The target is a Bet v I/Major latex protein domain-containing protein from Pentapetalae.

Target sequence: MRGSVSSDYSVEAPADAVWASYRGLELGHLVKNLLLQDSGTVEVLKGDGGVGTVLKATFAPGTPGPSYFIEKFTVMDDEARKKVTQTIEGGYLELGFKGYWLVFEVIEKDDTSAIIRSSVEYELDDEDAEKASLVNTGLVDAIASAIGNHVAERYKASKFKDNDN

Starting minibinder sequence: MSKFKKKMLKEAKKRFNFEFYLQAVADVQDLEKSGEDSEESFEKVWKKLKKEYEEFEKALKKL

Predicted structure:
Amino acid sequence: MRGSVSSDYSVEAPADAVWASYRGLELGHLVKNLLLQDSGTVEVLKGDGGVGTVLKATFAPGTPGPSYFIEKFTVMDDEARKKVTQTIEGGYLELGFKGYWLVFEVIEKDDTSAIIRSSVEYELDDEDAEKASLVNTGLVDAIASAIGNHVAERYKASKFKDNDN
Amino acid sequence: MSKFKKKMLKEAKKRFNFEFYLQAVADVQDLEKSGEDSEESFEKVWKKLKKEYEEFEKALKKL
């Protein structure tokens, strides 16, 4: 079986400003600095932020459940402002999932605002369909709020610095 | 209130997997940004996340 769950987060910043934080290697850098801090690491194993880039995220030892995941970038579309990552080791694959993808889309609302649409897509054998209840948008929502708020604050600050005050 | 926030995040880091820990960090940041950073607000977030994590663990143990 395949399934998906999605969540939207509104941001008071232009879509291109939000997308600059999601594209390439910048998202992992911001997740480390804004959310993980000293509680984990994000390491580039391969690539420069394009399709085929491989990242490893590691959480501090002693926590329950999977302590790391390795993901590969499968879509990096600057025109559509869409990024897809696929877990290739660890994470939900350790829980018996056959596939696990994060899908990020930045949708323009107007010149100064955007929506971050985050989706978790997954694949399970039909006999394991009850495991779908383990899937949620908590991680991608945390990312969207931290990144979105960070970008909105920087955008507001850049506008006020341009004004004569 | 910064004392309750510190205790909450320290306990979340100890008990939660990394996804729920990051959710706790982000929820605290959202409360602080909105000005709803009272001890009552943080306690409400903690109770909600703790209940959700217990349900996650229960589902996980059935694997």

All structures and binding effects described here were predicted by computation, and none was measured in a laboratory.

The first step was F18Y, in the binder's second helix. This variant was predicted to bind the target more avidly than the starting design, and it became the current lead. Phe18 had rested against the target's Phe59, Phe69 and Leu139. Tyr18 kept the aromatic partners but left Leu139. Elsewhere, the binder's Lys13 lost a hydrogen bond to the target's Ser39, and its Glu19 also lost touch with Leu139. Tyrosine preserves the ring while adding a hydroxyl, but the contacts did not explain the gain.

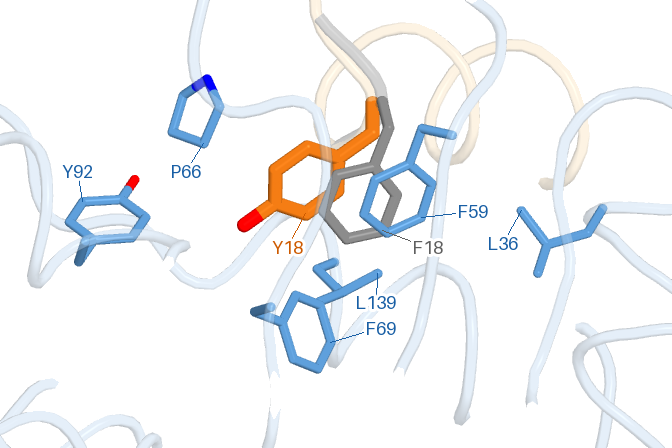
F18Y near the target's Phe59, Phe69 and Leu139, with the old side chain in gray, the new one in orange and target residues in blue. The close-ups each come from a single predicted structure, whose polar contacts are dashed; only those that persist from model to model count as bonds in the text.

Against the current lead, K13W in the first helix was predicted to lose heavily on binding. Lys13 had formed a salt bridge with the target's Asp38 and lain against Ser39. Trp13 kept Ser39 and reached Ala60 and Thr63, while the binder's Glu19 regained Leu139. An uncharged ring cannot form a salt bridge, however, and the extra surface contact apparently did not make up for it.

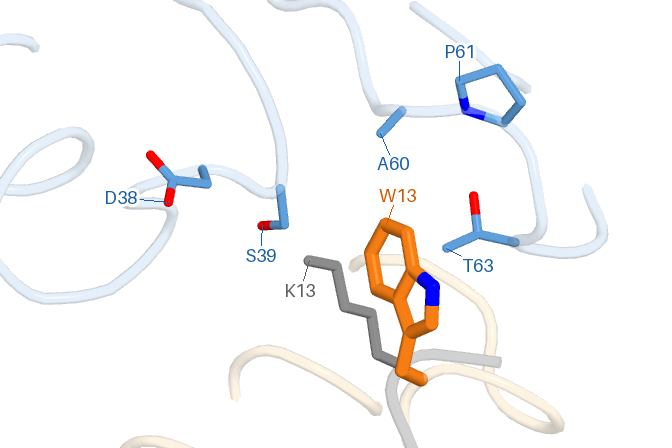
K13W beside the target's Asp38, Ser39, Ala60 and Thr63.

Following Q29L, in the second helix, the binder was expected to bind about as tightly as the current lead. Gln29 had made a hydrogen bond to the backbone of the target's Leu34, whereas Leu29 only grazed Leu34 and Leu35. That bond therefore seemed to be worth little, and the change was not kept.

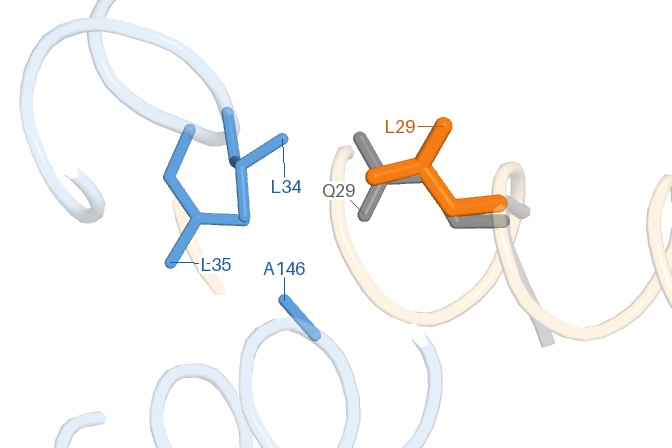
Q29L next to the target's Leu34 and Leu35.

The variant combining Y18K with F56L was predicted to bind far less avidly than the current lead. Tyr18 had sat against the target's Phe59 and Phe69, and Phe56, in the binder's third helix, against the target's Leu134. The variant could not be placed reliably on the target, so its new contacts were unknown. Putting a charge beside aromatic rings and shrinking a hydrophobic side chain could each have been costly.

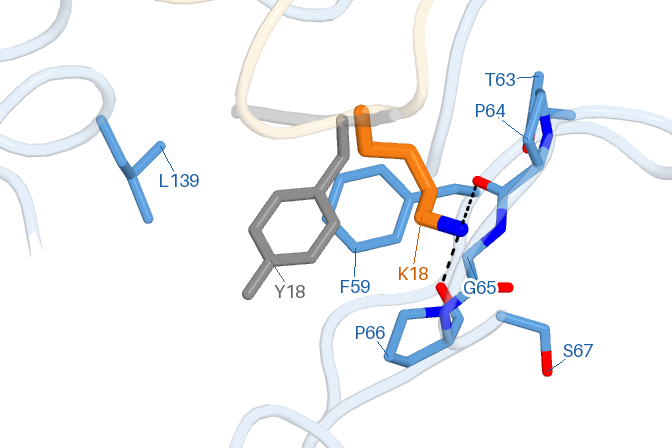
Y18K near the target's Phe59, Pro66 and Leu139.

Against the current lead, Q29K with L60E came out behind in predicted binding. Lys29 touched the target's Leu34 without the backbone hydrogen bond of Gln29. In the third helix, Leu60 had nestled against the target's Leu134, but Glu60 only brushed Leu95 and Leu134. The binder's Glu19 regained Leu139. Since position 29 had already given up its hydrogen bond harmlessly, a carboxylate facing leucines was the likelier problem, though neither change was tried alone.

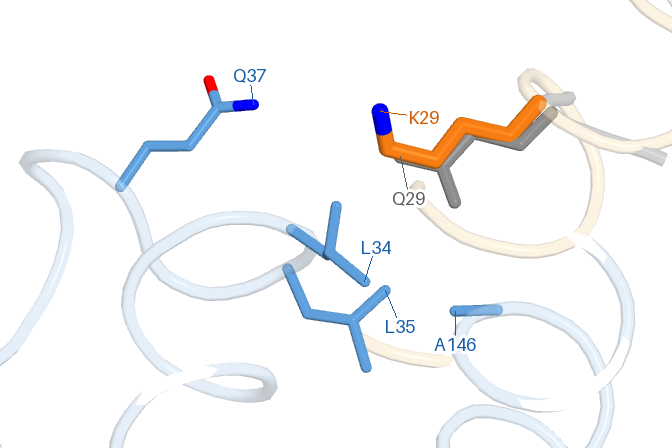
Q29K beside the target's Leu34, Leu35 and Gln37.

Following Y18I and E19L together, the binder was expected to bind much less tightly than the current lead. The pair removed both the ring that met the target's Phe59 and Phe69 and the glutamate that hydrogen-bonded to its Tyr92. No dependable model of the complex emerged. Branched aliphatic side chains offer neither a flat face nor a hydrogen-bond acceptor, and either loss may have mattered.

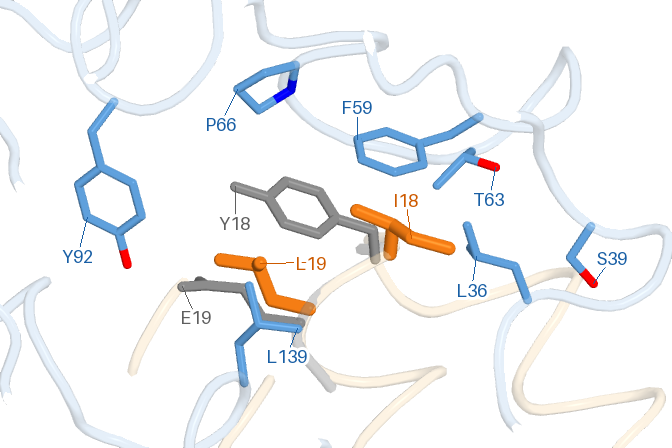
Y18I and E19L near the target's Phe59, Tyr92 and Leu139.

The K13F variant was predicted to bind less avidly than the current lead. Phe13 lay against the target's Ser39 and Ala60, but the salt bridge from Lys13 to Asp38 was gone. The penalty was smaller than with tryptophan, yet both results suggested that this part of the target preferred a positive charge to an aromatic ring.

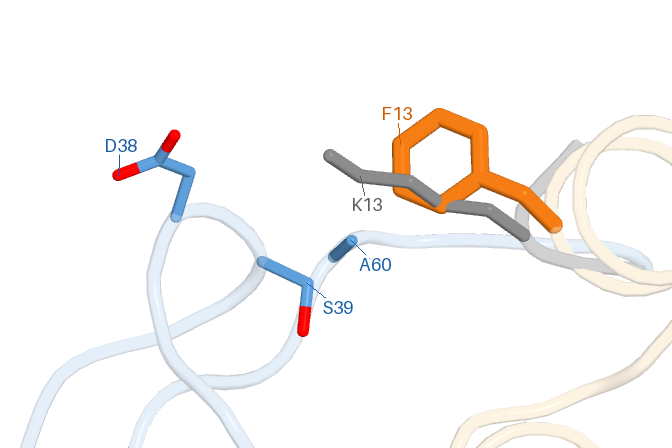
K13F beside the target's Asp38, Ser39 and Ala60.

Against the current lead, V25A with L63D was computed to lose on binding by a wide margin. In the second helix, Ala25 still met the target's Leu35 as Val25 had, though with less bulk. Leu63, the binder's C-terminal residue, had covered the target's Glu130, Lys131 and Leu134, whereas Asp63 kept only faint contact with Lys131. The binder's Glu19 regained Leu139 and its Tyr21 formed a hydrogen bond to Ser39, without rescuing the variant. Both changes stripped away hydrophobic surface, which plausibly explained the loss, but their shares could not be separated.

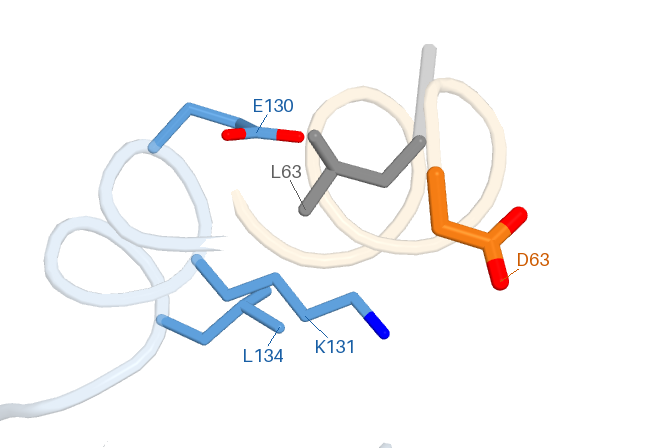
L63D near the target's Glu130, Lys131 and Leu134.

Following N17L, the binder was expected to bind far less tightly than the current lead. Asn17, in the loop between the first two helices, had only skimmed the target's Thr63 and Pro64, and the variant's position on the target was uncertain. Such light contacts did not explain so large a loss. Asparagine often stabilizes turns and helix starts, so it may have been holding the neighboring Tyr18 in place.

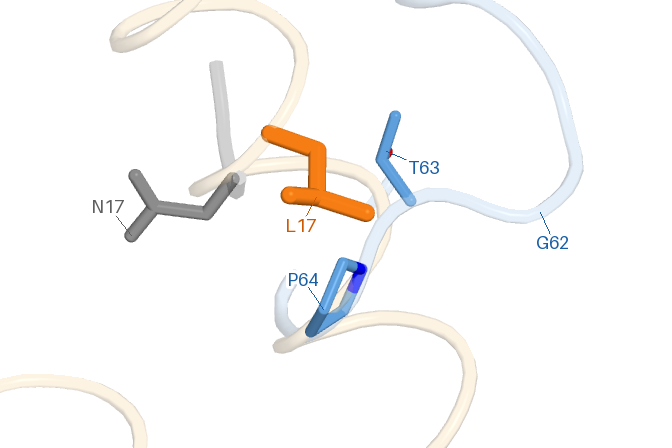
N17L, laid onto the earlier design's pose, near the target's Gly62, Thr63 and Pro64.

The variant carrying Y21H and D30F, both in the second helix, was predicted to bind much less avidly than the current lead. Tyr21 had leaned on the target's Ser39, and Asp30 had hydrogen-bonded to Ser145 and Asn149. The modelled binding arrangement was too uncertain to read. Phenylalanine cannot replace those hydrogen bonds, which offered one explanation, but the smaller ring at position 21 could also have contributed.

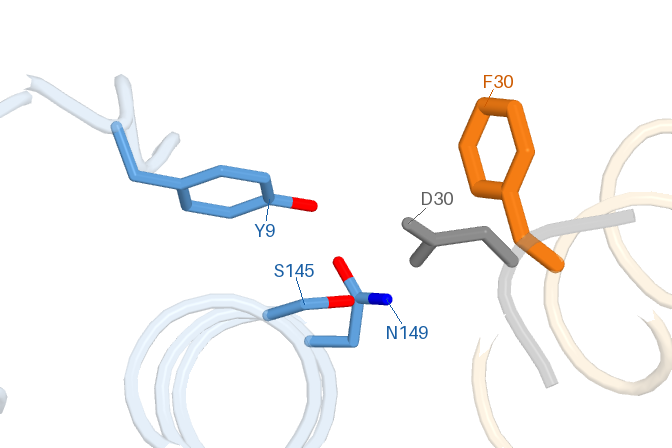
D30F, superimposed on the earlier design's pose, near the target's Tyr9, Ser145 and Asn149.

Against the current lead, Y18L was predicted to lose on binding. Like Tyr18, Leu18 touched the target's Phe59 and Phe69. The binder even gained hydrogen bonds from Lys13 and Tyr21 to the target's Ser39, along with contact between Glu19 and Leu139. Because this change came alone, it gave the clearest hint that hydrophobicity was not enough at position 18, where a ring probably fitted the phenylalanines better.

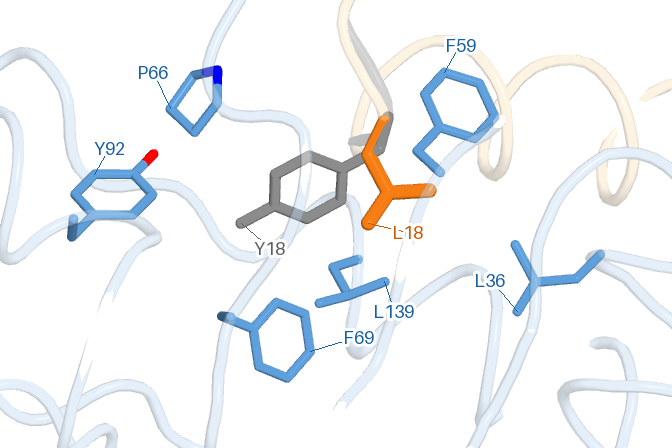
Y18L among the target's Phe59, Phe69 and Leu139.

Following Y53W and A59K, both in the third helix, the binder was expected to bind the target more tightly, and this variant became the current lead. Tyr53 had hardly reached the target's Pro64, whereas the larger Trp53 settled against it. Ala59 had only grazed the target's Ser133 and Leu134, whereas Lys59 lay along Ser133 and hydrogen-bonded to its backbone. The binder's Lys33 also gained a hydrogen bond to Asn149. Proline stacks well on aromatic faces, and lysine is long enough to reach a backbone carbonyl, so either change or both could have helped.

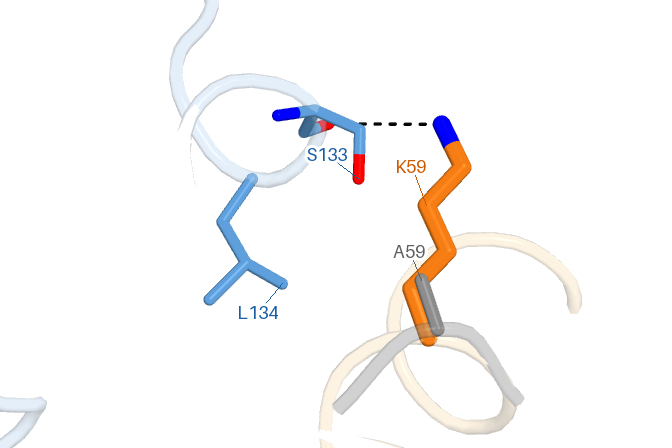
A59K beside the target's Ser133 and Leu134.

The variant with K6R and K13R, both in the first helix, was predicted to bind about as well as the current lead. Neither lysine nor arginine at position 6 made lasting contact with the target. Arg13 preserved the salt bridge to the target's Asp38 and the contact with Ser39, and it added a hydrogen bond to the Asp38 backbone. This fitted the idea that positive charge was what mattered there. The changes were not kept.

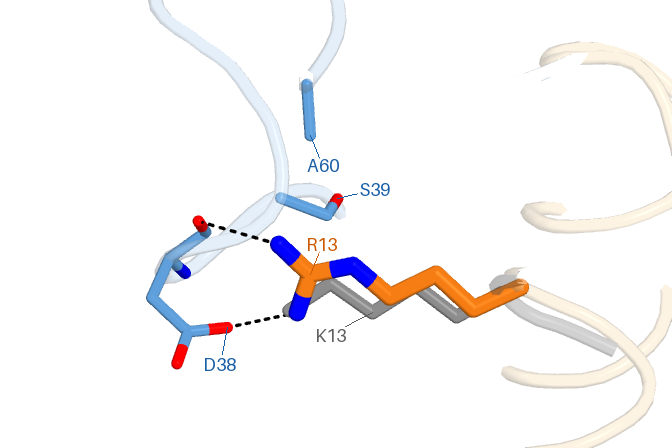
K13R next to the target's Asp38 and Ser39.

Against the current lead, D30E was a predicted tie on binding. Glu30 retained the hydrogen bonds that Asp30 had made to the target's Ser145 and Asn149, and it also reached Tyr9. The longer side chain's flexibility may have offset the added bond. Asp30 stayed in place.

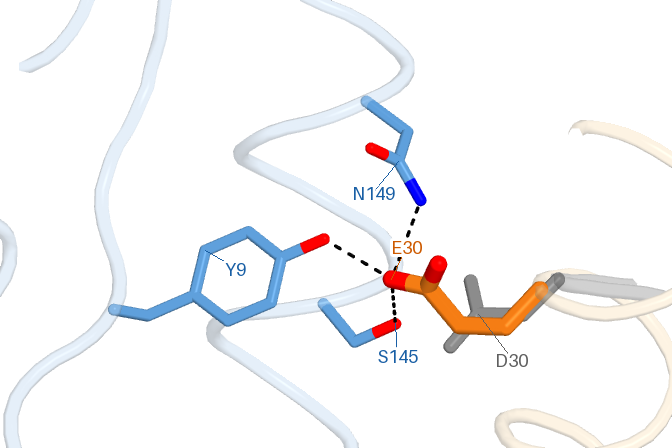
D30E near the target's Tyr9, Ser145 and Asn149.

Following E19D and Q23N, both in the second helix, the binder was expected to bind less tightly than the current lead. Asp19 kept the hydrogen bond to the target's Tyr92 and added one to Asn136. Asn23 stayed against the target's Gly138, as Gln23 had, and gained a hydrogen bond to its backbone. The binder's Lys13 also picked up contact with Ala60. These gains did not explain the decline. Aspartate and asparagine favor helices less than their longer counterparts, which may have played a part.

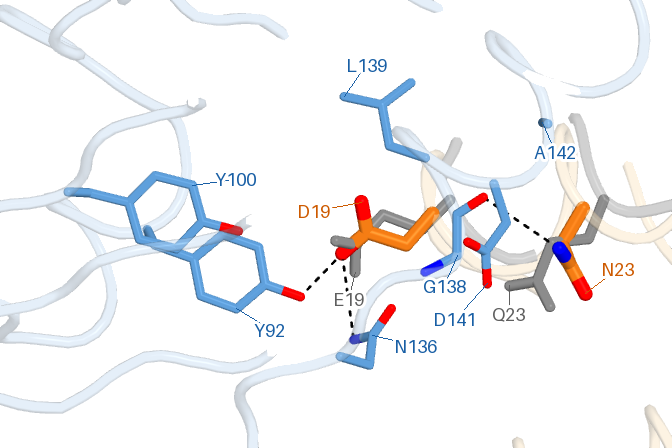
E19D and Q23N near the target's Tyr92, Asn136 and Gly138.

The E19Q variant was predicted to bind about as well as the current lead. Gln19 kept the hydrogen bond to the target's Tyr92 and added one to Asn136, while the binder's Gln23 lost contact with Gly138. The negative charge at position 19 thus seemed dispensable when hydrogen bonding was preserved. The change was not kept.

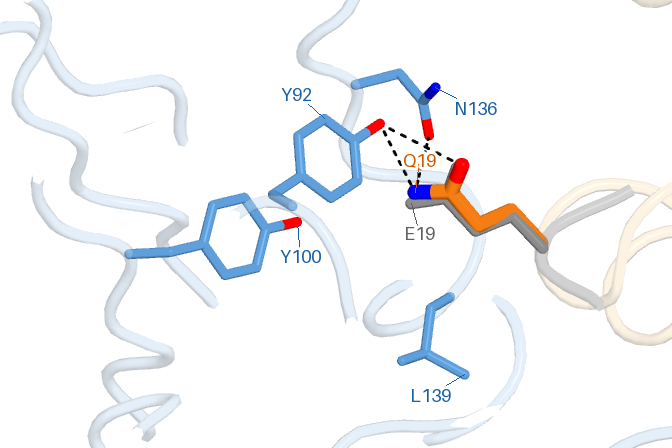
E19Q beside the target's Tyr92 and Asn136.

The best design overall carried F18Y, Y53W and A59K. It was predicted to bind far better than the starting design, and its interface was modelled with confidence.

Final sequence: MSKFKKKMLKEAKKRFNYEFYLQAVADVQDLEKSGEDSEESFEKVWKKLKKEWEEFEKKLKKL

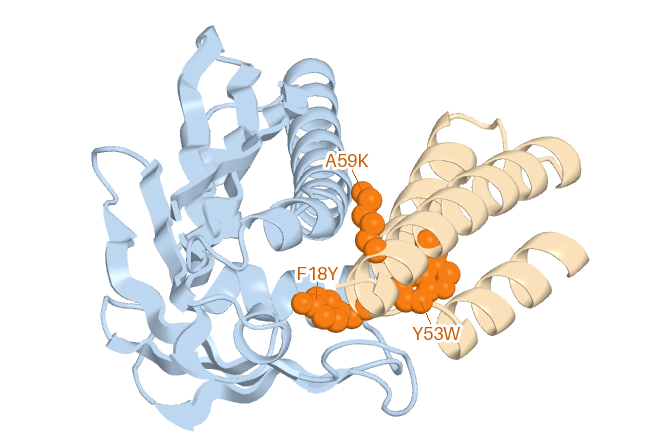
The final complex, with the target in pale blue, the binder in pale orange and the side chains changed by F18Y, Y53W and A59K as orange spheres.

The predictions favored a binder with an aromatic ring at position 18, preferably tyrosine, facing the target's Phe59 and Phe69. They also favored lysine or arginine at position 13 opposite Asp38, and asparagine over leucine at position 17. Glutamate or glutamine suited position 19 beside Tyr92, and either acidic residue suited position 30 beside Ser145 and Asn149. Position 29 accepted glutamine or leucine.

In the best model, the binder's Leu22 and Val25 covered the target's Leu35, while its Phe56, Leu60 and Leu63 gathered around Leu134. Paired changes suggested keeping these patches hydrophobic and well filled. Trp53 against the target's Pro64 and Lys59 against Ser133 were favored as a pair. The predictions argued against aromatic residues at position 13 and non-aromatic ones at position 18. More tentatively, they argued against acidic side chains facing the Leu134 patch, a bulky nonpolar residue at position 30, and shortening positions 19 and 23 together. Extra hydrogen bonds alone were no assurance of tighter predicted binding.